An arginine on a loop, flanked by phenylalanine and histidine, marks the binding site on this Helicobacter outer membrane protein. Nearby strands and helices supply mostly nonpolar side chains.

The target sequence, which may be one domain of the protein: MIVLKKLSKHFRIILFLGIIPLYSMDLDSFYQQVHKQSLQKNYIHFRHRKLLSLEAYHLLTPQEKLSLKYSLILVSSQIESFIYLNTLSGVGISTQKGSHLQFDIKYYETLKDIGIGGKFHAMCVLPYFDKCILLGFEAF

The starting design, an 84-residue helical minibinder: DDLSWLVTASALAYIFDAIKDTEENKEAKRQIIILIMAAYVKVKDPEIKQLIIEDLQSIADDSDDEKLKKIFEEFYAEQKALEQ

Computed backbone of the complex, before any changes:
Amino acid sequence: MIVLKKLSKHFRIILFLGIIPLYSMDLDSFYQQVHKQSLQKNYIHFRHRKLLSLEAYHLLTPQEKLSLKYSLILVSSQIESFIYLNTLSGVGISTQKGSHLQFDIKYYETLKDIGIGGKFHAMCVLPYFDKCILLGFEAF
Amino acid sequence: DDLSWLVTASALAYIFDAIKDTEENKEAKRQIIILIMAAYVKVKDPEIKQLIIEDLQSIADDSDDEKLKKIFEEFYAEQKALEQ
Repeated sequence: MIVLKKLSKHFRIILFLGIIPLYSMDLDSFYQQVHKQSLQKNYIHFRHRKLLSLEAYHLLTPQEKLSLKYSLILVSSQIESFIYLNTLSGVGISTQKGSHLQFDIKYYETLKDIGIGGKFHAMCVLPYFDKCILLGFEAF
Repeated sequence: DDLSWLVTASALAYIFDAIKDTEENKEAKRQIIILIMAAYVKVKDPEIKQLIIEDLQSIADDSDDEKLKKIFEEFYAEQKALEQ
């Protein structure tokens, strides 16, 4: 518990930053920019990493996907349904754009509070969509 | 596991860039790089460690915050000494 409180404290700082409405609005603008550019160029550079939208990724050929291991995928979508909630698998959601994403169970309360129809932003690291992290959401 | 730390470090680097670089935000941004450093320490896979340290180096190179740069420089030296 003591070690977890230290780690939990740092996660609350991240979640707090993601709750700020201006921060959430910046995520929308940045996502749209990345999405537009990744549709044209397959990806953009974010420091030393490749960065693209989930939609752009799905349009790539298998050969184009080979060079994207450990690339960053931005997701901007709405929650359609919760697929599962358990301590071993975490939180599985279906998005209104048809994707299935998995988050750590520690995001359960936040994702539940966002709710079905709620808009969120996430990041996944290729090729793994079972370890996504929540970046932010629109405040109610 | 190592992948969870990589995703966490990557998201933190993304959040670092999303936070406006103002005087009032400097301490929060310093705490974010410290969290990324913690992820680096936890990872065992050298390939994944390299991805994280490259993000940290890039943040330090771009920063005009001299205290942040010094935090990274000391961290890097310490880690290289341990990895002998």

All structures and binding outcomes described here are computed, not measured.

At the start, binder helix 1 lies along the nonpolar surface, with its Y14 among target L27, F30, F46, L74, M123 and L135. Binder D17 and D62 form salt bridges with the loop arginine, target R47, and binder D55 pairs with target R49. Each round modifies the parent sequence, the best design so far, and its substitutions carry forward only if the variant scores above that parent.

## Round 1

Y14F/A28L scores above the starting design and becomes the parent sequence. In helix 1, F14 keeps the tyrosine's partners except target L74, and dropping the hydroxyl plausibly suits these nonpolar surroundings. L28, in helix 2, only grazes target L22. The pose shifts, bringing binder I15 against target I19 and letting binder A18 hydrogen-bond to target S24. Neither substitution can be credited alone.

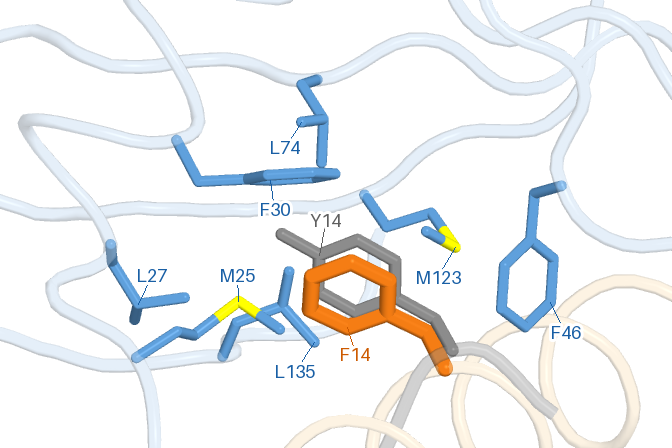
Y14F among target F30, F46, M123 and L135, with the old side chain gray, the new one orange and target residues blue. Dashes in these pictures mark polar contacts in a single prediction; the text follows the consensus of the predictions, so the two can differ.

## Round 2

A18G/D21A/E54D gives a predicted gain and is carried forward. In helix 1, G18 gives up the alanine's contacts with target Y23, S24 and M25, while loop position 21 stays off the target. In helix 3, the shorter D54 adds a backbone hydrogen bond with target H48. As the binder shifts, its F14 exchanges target L27 for Y31, V34 and L51, a fuller enclosure that may explain the gain.

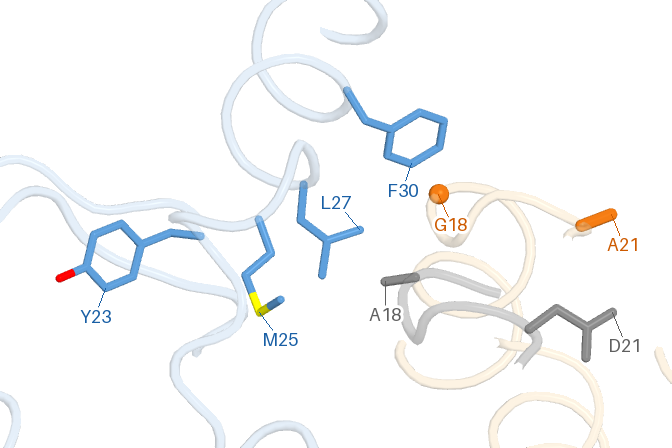
A18G/D21A with target Y23, M25, L27 and F30.

## Round 3

F14Y/I33L/I71M scores far below the parent sequence. The restored tyrosine reaches target M25 but loses F30, Y31, V34 and L51, suggesting that its hydroxyl fits the pocket poorly. Binder positions 33 and 71, in helices 2 and 4, have no lasting target contact before or after, though they could affect the fold.

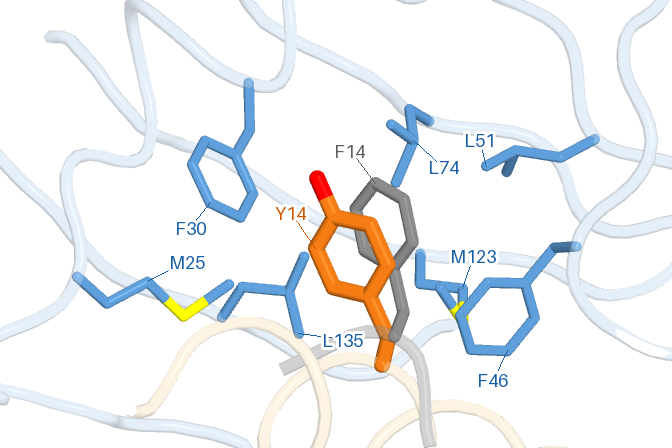
F14Y with target M25, F30, F46 and L51.

## Round 4

F16S/E24A brings a large predicted loss. Binder F16, in helix 1, only brushes target R47, S16 has no stable partner, and position 24 in helix 2 stays outside the interface, so direct contacts explain little. The effect may be indirect: the pose moves, separating binder L3 from target Y128 and binder I15 from target L135.

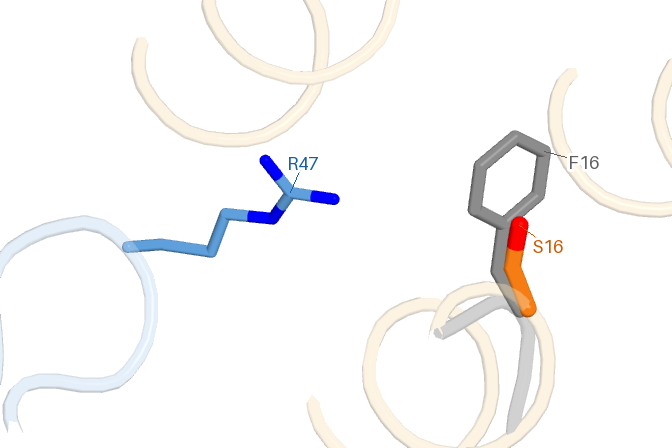
F16S with target R47.

## Round 5

F14L/D54E/L82A comes out far behind in the prediction. L14 reaches only target M25, F30 and F46, probably because leucine cannot fill the space of a phenyl ring. E54 loses the backbone hydrogen bond with target H48, and position 82 in helix 4 remains off the target.

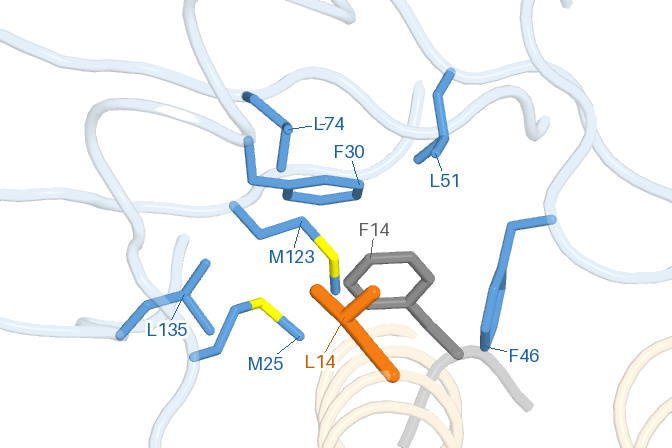
F14L with target M25, F30, F46 and M123.

## Round 6

F14Y/G18A/L28A is predicted to impair binding sharply. With these starting residues restored, the pose shifts and Y14 lacks the phenylalanine's contacts with target Y31, V34 and L51. A18 skims target S24 and M25, while A28 has no regular partner. Binder D54 is still present and evidently cannot make up for the reversions.

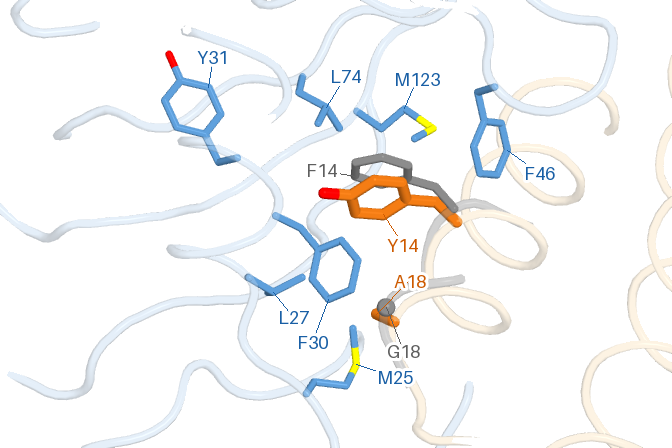
F14Y/G18A with target M25, F30, Y31 and F46.

## Round 7

F14M/E24D/Q31L/D55E scores far below the parent sequence. The binder cannot be placed reliably, so its new contacts are unknown. A flexible methionine replaces the pocket ring, and glutamate lengthens the helix 3 side chain that pairs with target R49. Either could be costly, as could the helix 2 changes at positions 24 and 31, outside the parent's interface.

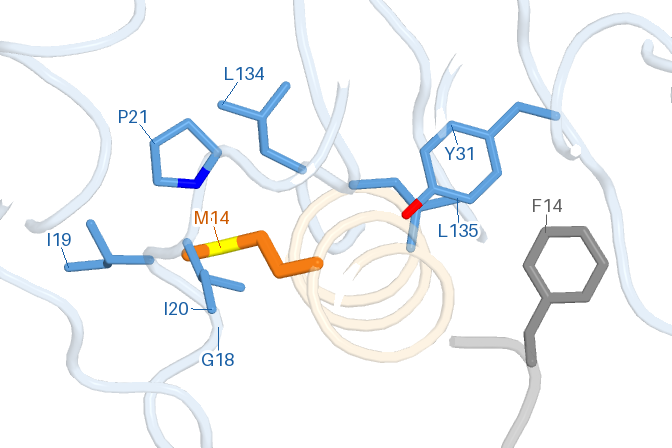
F14M laid onto the parent's pose, with target I20, Y31 and L135.

## Round 8

For L3K/I48N/S58E, the predicted loss is large. In helix 1, K3 keeps target Y128 but loses target K131, whose like charge may repel it. In helix 3, polar N48 retains little of the isoleucine's contact with target Y70. E58 turns a hydrogen bond with target R47 into a salt bridge, which does not rescue the combination.

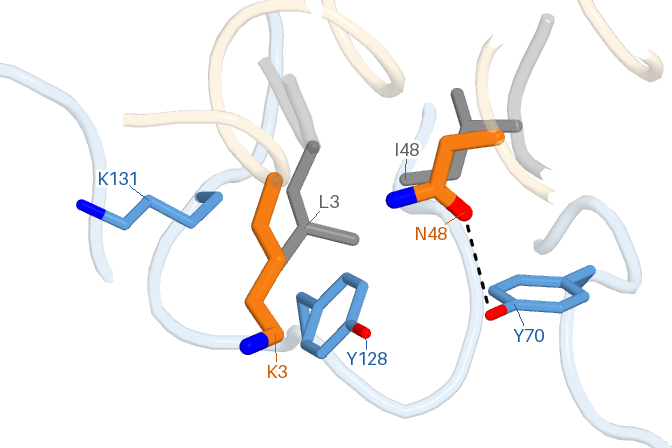
L3K/I48N with target Y70, Y128 and K131.

## Round 9

W5V/L28T/S58Y falls far behind in the prediction. Y58 rests against target R47 without the serine's hydrogen bond, while positions 5 and 28, in helices 1 and 2, have no persistent target contact. The shifted helix 1 gains contacts with target F11, Y23 and R47, but its F14 loses target Y31 and V34, apparently a poor exchange.

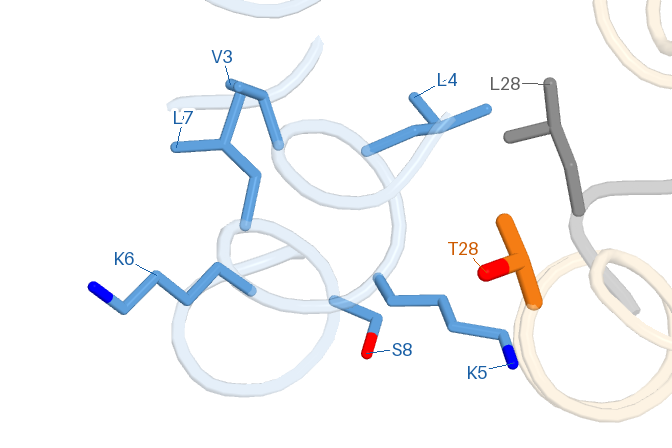
L28T with the target segment from V3 to S8.

## Round 10

L3D/A11L/A13P/F16H produces a large predicted loss, and no dependable pose emerges. All of these substitutions lie in helix 1. In the parent, binder A11 and A13 meet target I133 and F46, respectively. Leucine may crowd the first contact, proline may distort the helix at the second, and D3 removes a nonpolar partner for target Y128.

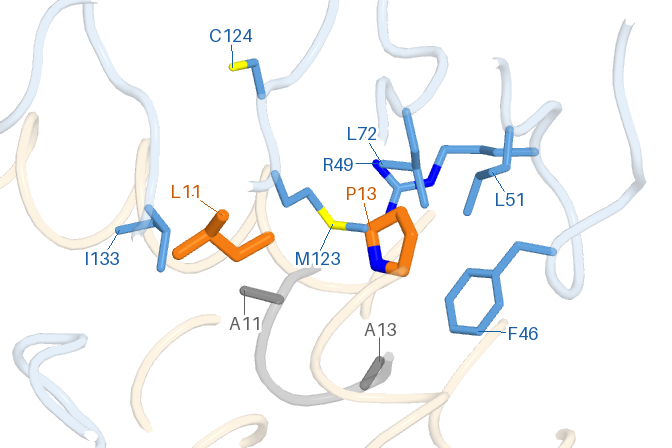
A11L/A13P laid onto the parent's pose, with target F46, M123 and I133.

## Round 11

A13F/S58Q is predicted to impair binding substantially. F13 meets target F46 as alanine does, finding no new partner for its bulk. Q58 keeps the hydrogen bond to target R47 and extends to target H48. Binder D55 gains contacts with both, but binder D54 loses its backbone hydrogen bond and D62 its salt bridge, suggesting that this polar network is easily disturbed.

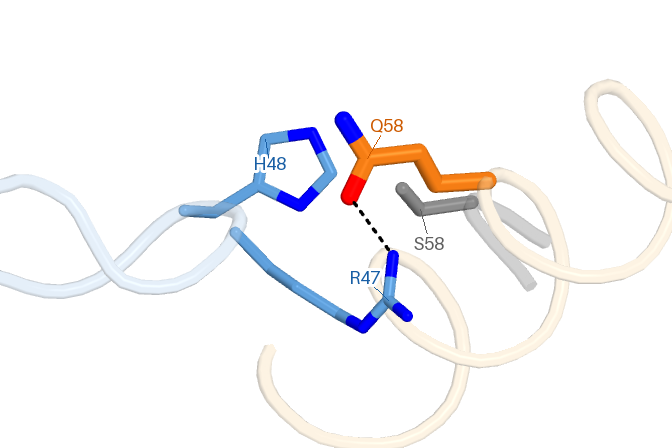
S58Q with target R47 and H48, the parent binder laid onto the new pose.

## Round 12

L3F/K20P/M37Q/K70A comes out ahead in the prediction and becomes the parent sequence. F3 keeps the leucine's contacts with target Y128 and K131 and spreads onto target Y70, V125 and P127. Binder E47 also gains a hydrogen bond to target Y70. Loop residue P20, Q37 in helix 2 and A70 in helix 4 stay clear of the target. A flat ring suits tyrosine and proline neighbors, making F3 the likeliest contributor, although it is not tested alone.

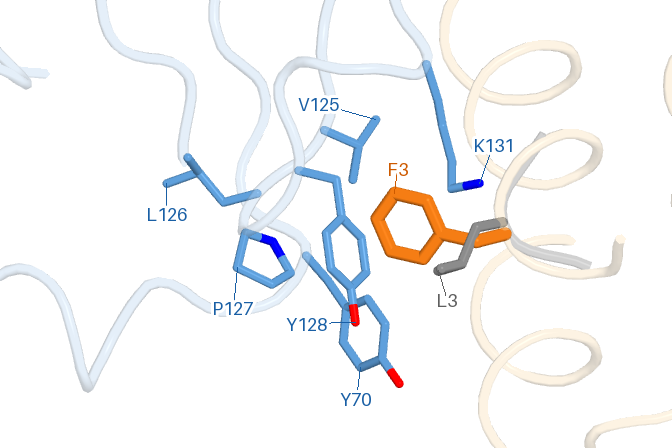
L3F with target Y70, V125, P127, Y128 and K131.

## Round 13

S10L/I19V/D54N/I59Y scores far below the parent sequence, leaving the binder's placement uncertain. In helix 1, leucine cannot reproduce the serine hydroxyl's hydrogen bond to target R49. In helix 3, N54 removes a charge beside target H48 and Y59 adds bulk beside target R47. V19 trims a loop residue that only grazes target L27. Their separate effects are unresolved.

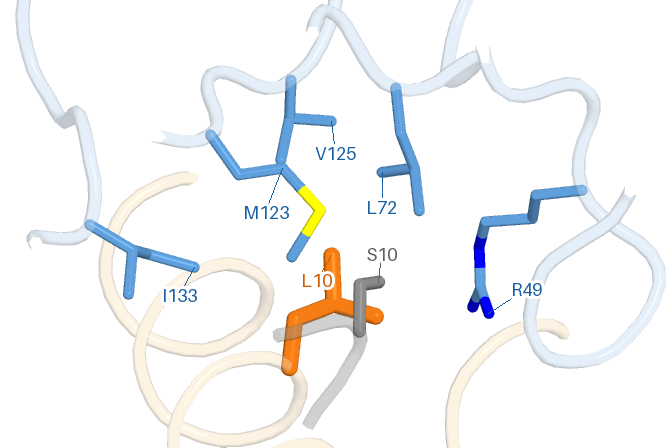
S10L with target R49, L72, M123 and I133.

## Round 14

With L12F/F14E/L35K/D62K, the predicted loss is large and the pose unreliable. E14 would put a carboxylate in the nonpolar pocket, and K62 would set a positive charge against target R47 in place of a helix 3 salt bridge. Both seem likelier causes than the changes at positions 12 and 35, in helices 1 and 2, outside the parent's interface.

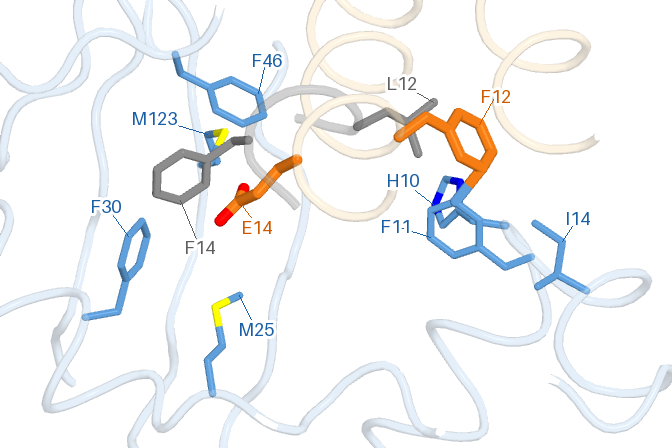
F14E/L12F with target F11, F30, F46 and M123.

## Round 15

F14L/L35K/I48A/L51M ends far behind in the prediction. L14 keeps only target F30 and F46, again suggesting an underfilled pocket. K35 reaches target L15, binder M51 in helix 3 adds target R49 to its contact with target Y70, and position 48 remains marginal. These additions do not compensate, and binder F3 also loses target Y70.

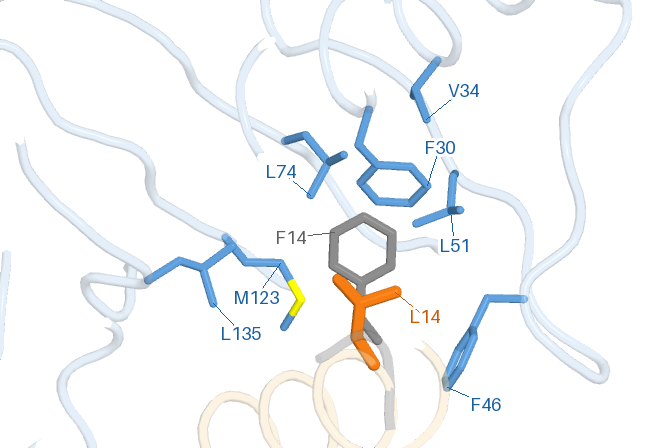
F14L with target F30, V34, F46 and L74.

## Round 16

L6F/D62W is predicted to impair binding greatly. In helix 1, F6 extends beyond target Y70 to R49 and V125, but W62 forfeits the salt bridge with target R47 and finds no replacement. The binder shifts and its F14 loses target Y31, V34 and L51, so the extra packing may come at the pocket's expense.

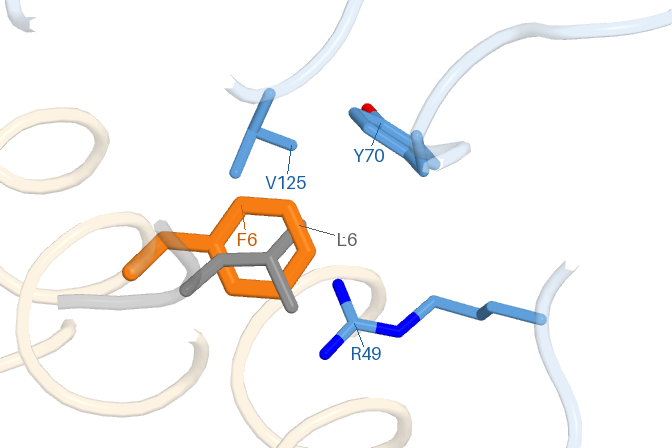
L6F with target R49, Y70 and V125.

## Round 17

D1S/E47K scores far below the parent sequence. At the binder's N-terminus, serine cannot sustain the salt bridge with target K131. In helix 3, K47 still lies against target Y70 but loses the hydrogen bond. Both substitutions remove negative charge, which probably suits a site bordered by lysines poorly.

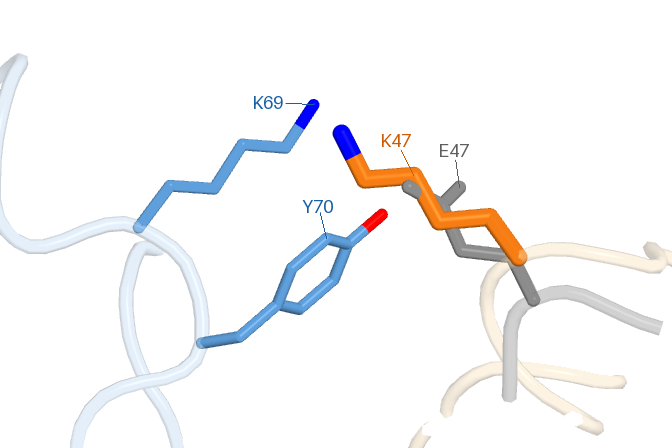
E47K with target K69 and Y70.

## Round 18

L12K/L28F comes out about level in the prediction, and the parent sequence is retained. Position 12 stays off the target, while F28 trades the leucine's partner, target F11, for target F16 and Y23. Binder I19 and N25 also engage target Y23, and binder F3 adds target L126. These extra contacts bring no clear net benefit.

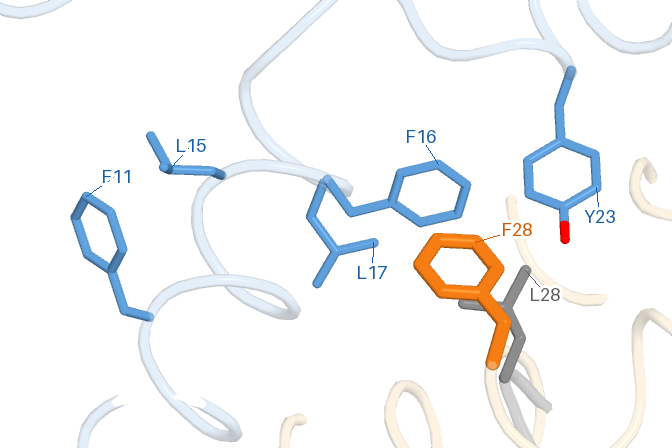
L28F with target F11, F16 and Y23.

## Round 19

I15F/L51H/D55T leads to a large predicted loss and a different pose. In helix 1, F15 leaves target I20 and L135 for F30 and Q37. Binder H51 adds target F46 and a hydrogen bond to the backbone of target Y70. T55 contacts target F46 and R47 but gives up the salt bridge with target R49, which may help hold the parent's orientation.

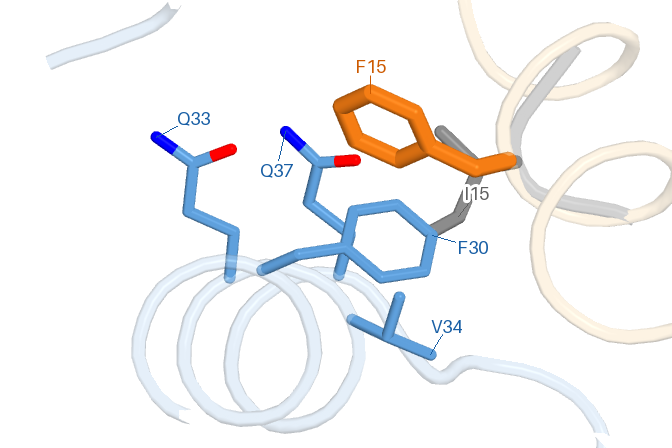
I15F with target F30, Q33, V34 and Q37, the parent binder laid onto the new pose.

## The final design

The best design is that of round 12, which scores far above the start and has a confidently predicted interface. It carries L3F/Y14F/A18G/K20P/D21A/A28L/M37Q/E54D/K70A.

Its sequence: DDFSWLVTASALAFIFDGIPATEENKELKRQIIILIQAAYVKVKDPEIKQLIIDDLQSIADDSDDEKLKAIFEEFYAEQKALEQ

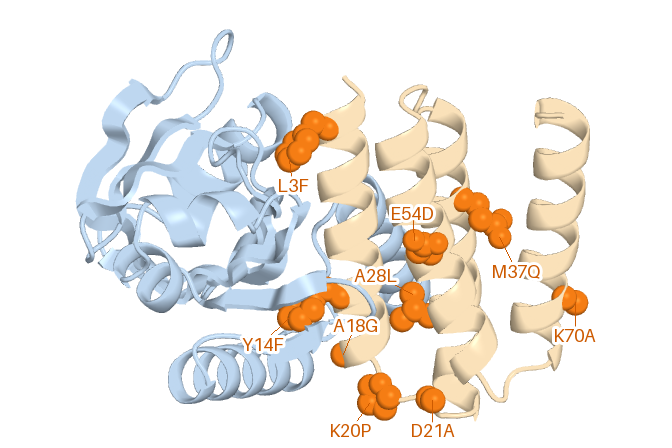
The final complex, with the target pale blue, the binder pale orange and side chains that differ from the start as orange spheres.

The predictions favor a binder whose first helix presents phenylalanine at positions 3 and 14. F14 fills the pocket of target F30, Y31, V34, F46, L51, L74, M123 and L135, while F3 covers the patch around target Y70, P127 and Y128. Aliphatic binder residues L6, V7 and I15 complete this face, with small residues at 11, 13 and 18.

Around that core, they favor acids facing the target's basic residues: binder D1 for target K131, D17 and D62 for target R47, and D55 for target R49. Binder S10, E47, D54 and S58 supply hydrogen bonds with target R49, Y70, H48 and R47, respectively.

Because the substitutions come in groups, each preference is an inference. With that limit, the predictions argue against tyrosine, leucine, methionine or glutamate at binder position 14, charge at position 3, proline within helix 1, larger residues at 10 or 58, and removal of the salt-bridging acids. Extra contacts elsewhere do not appear to repay loosening F14 or disturbing the polar network.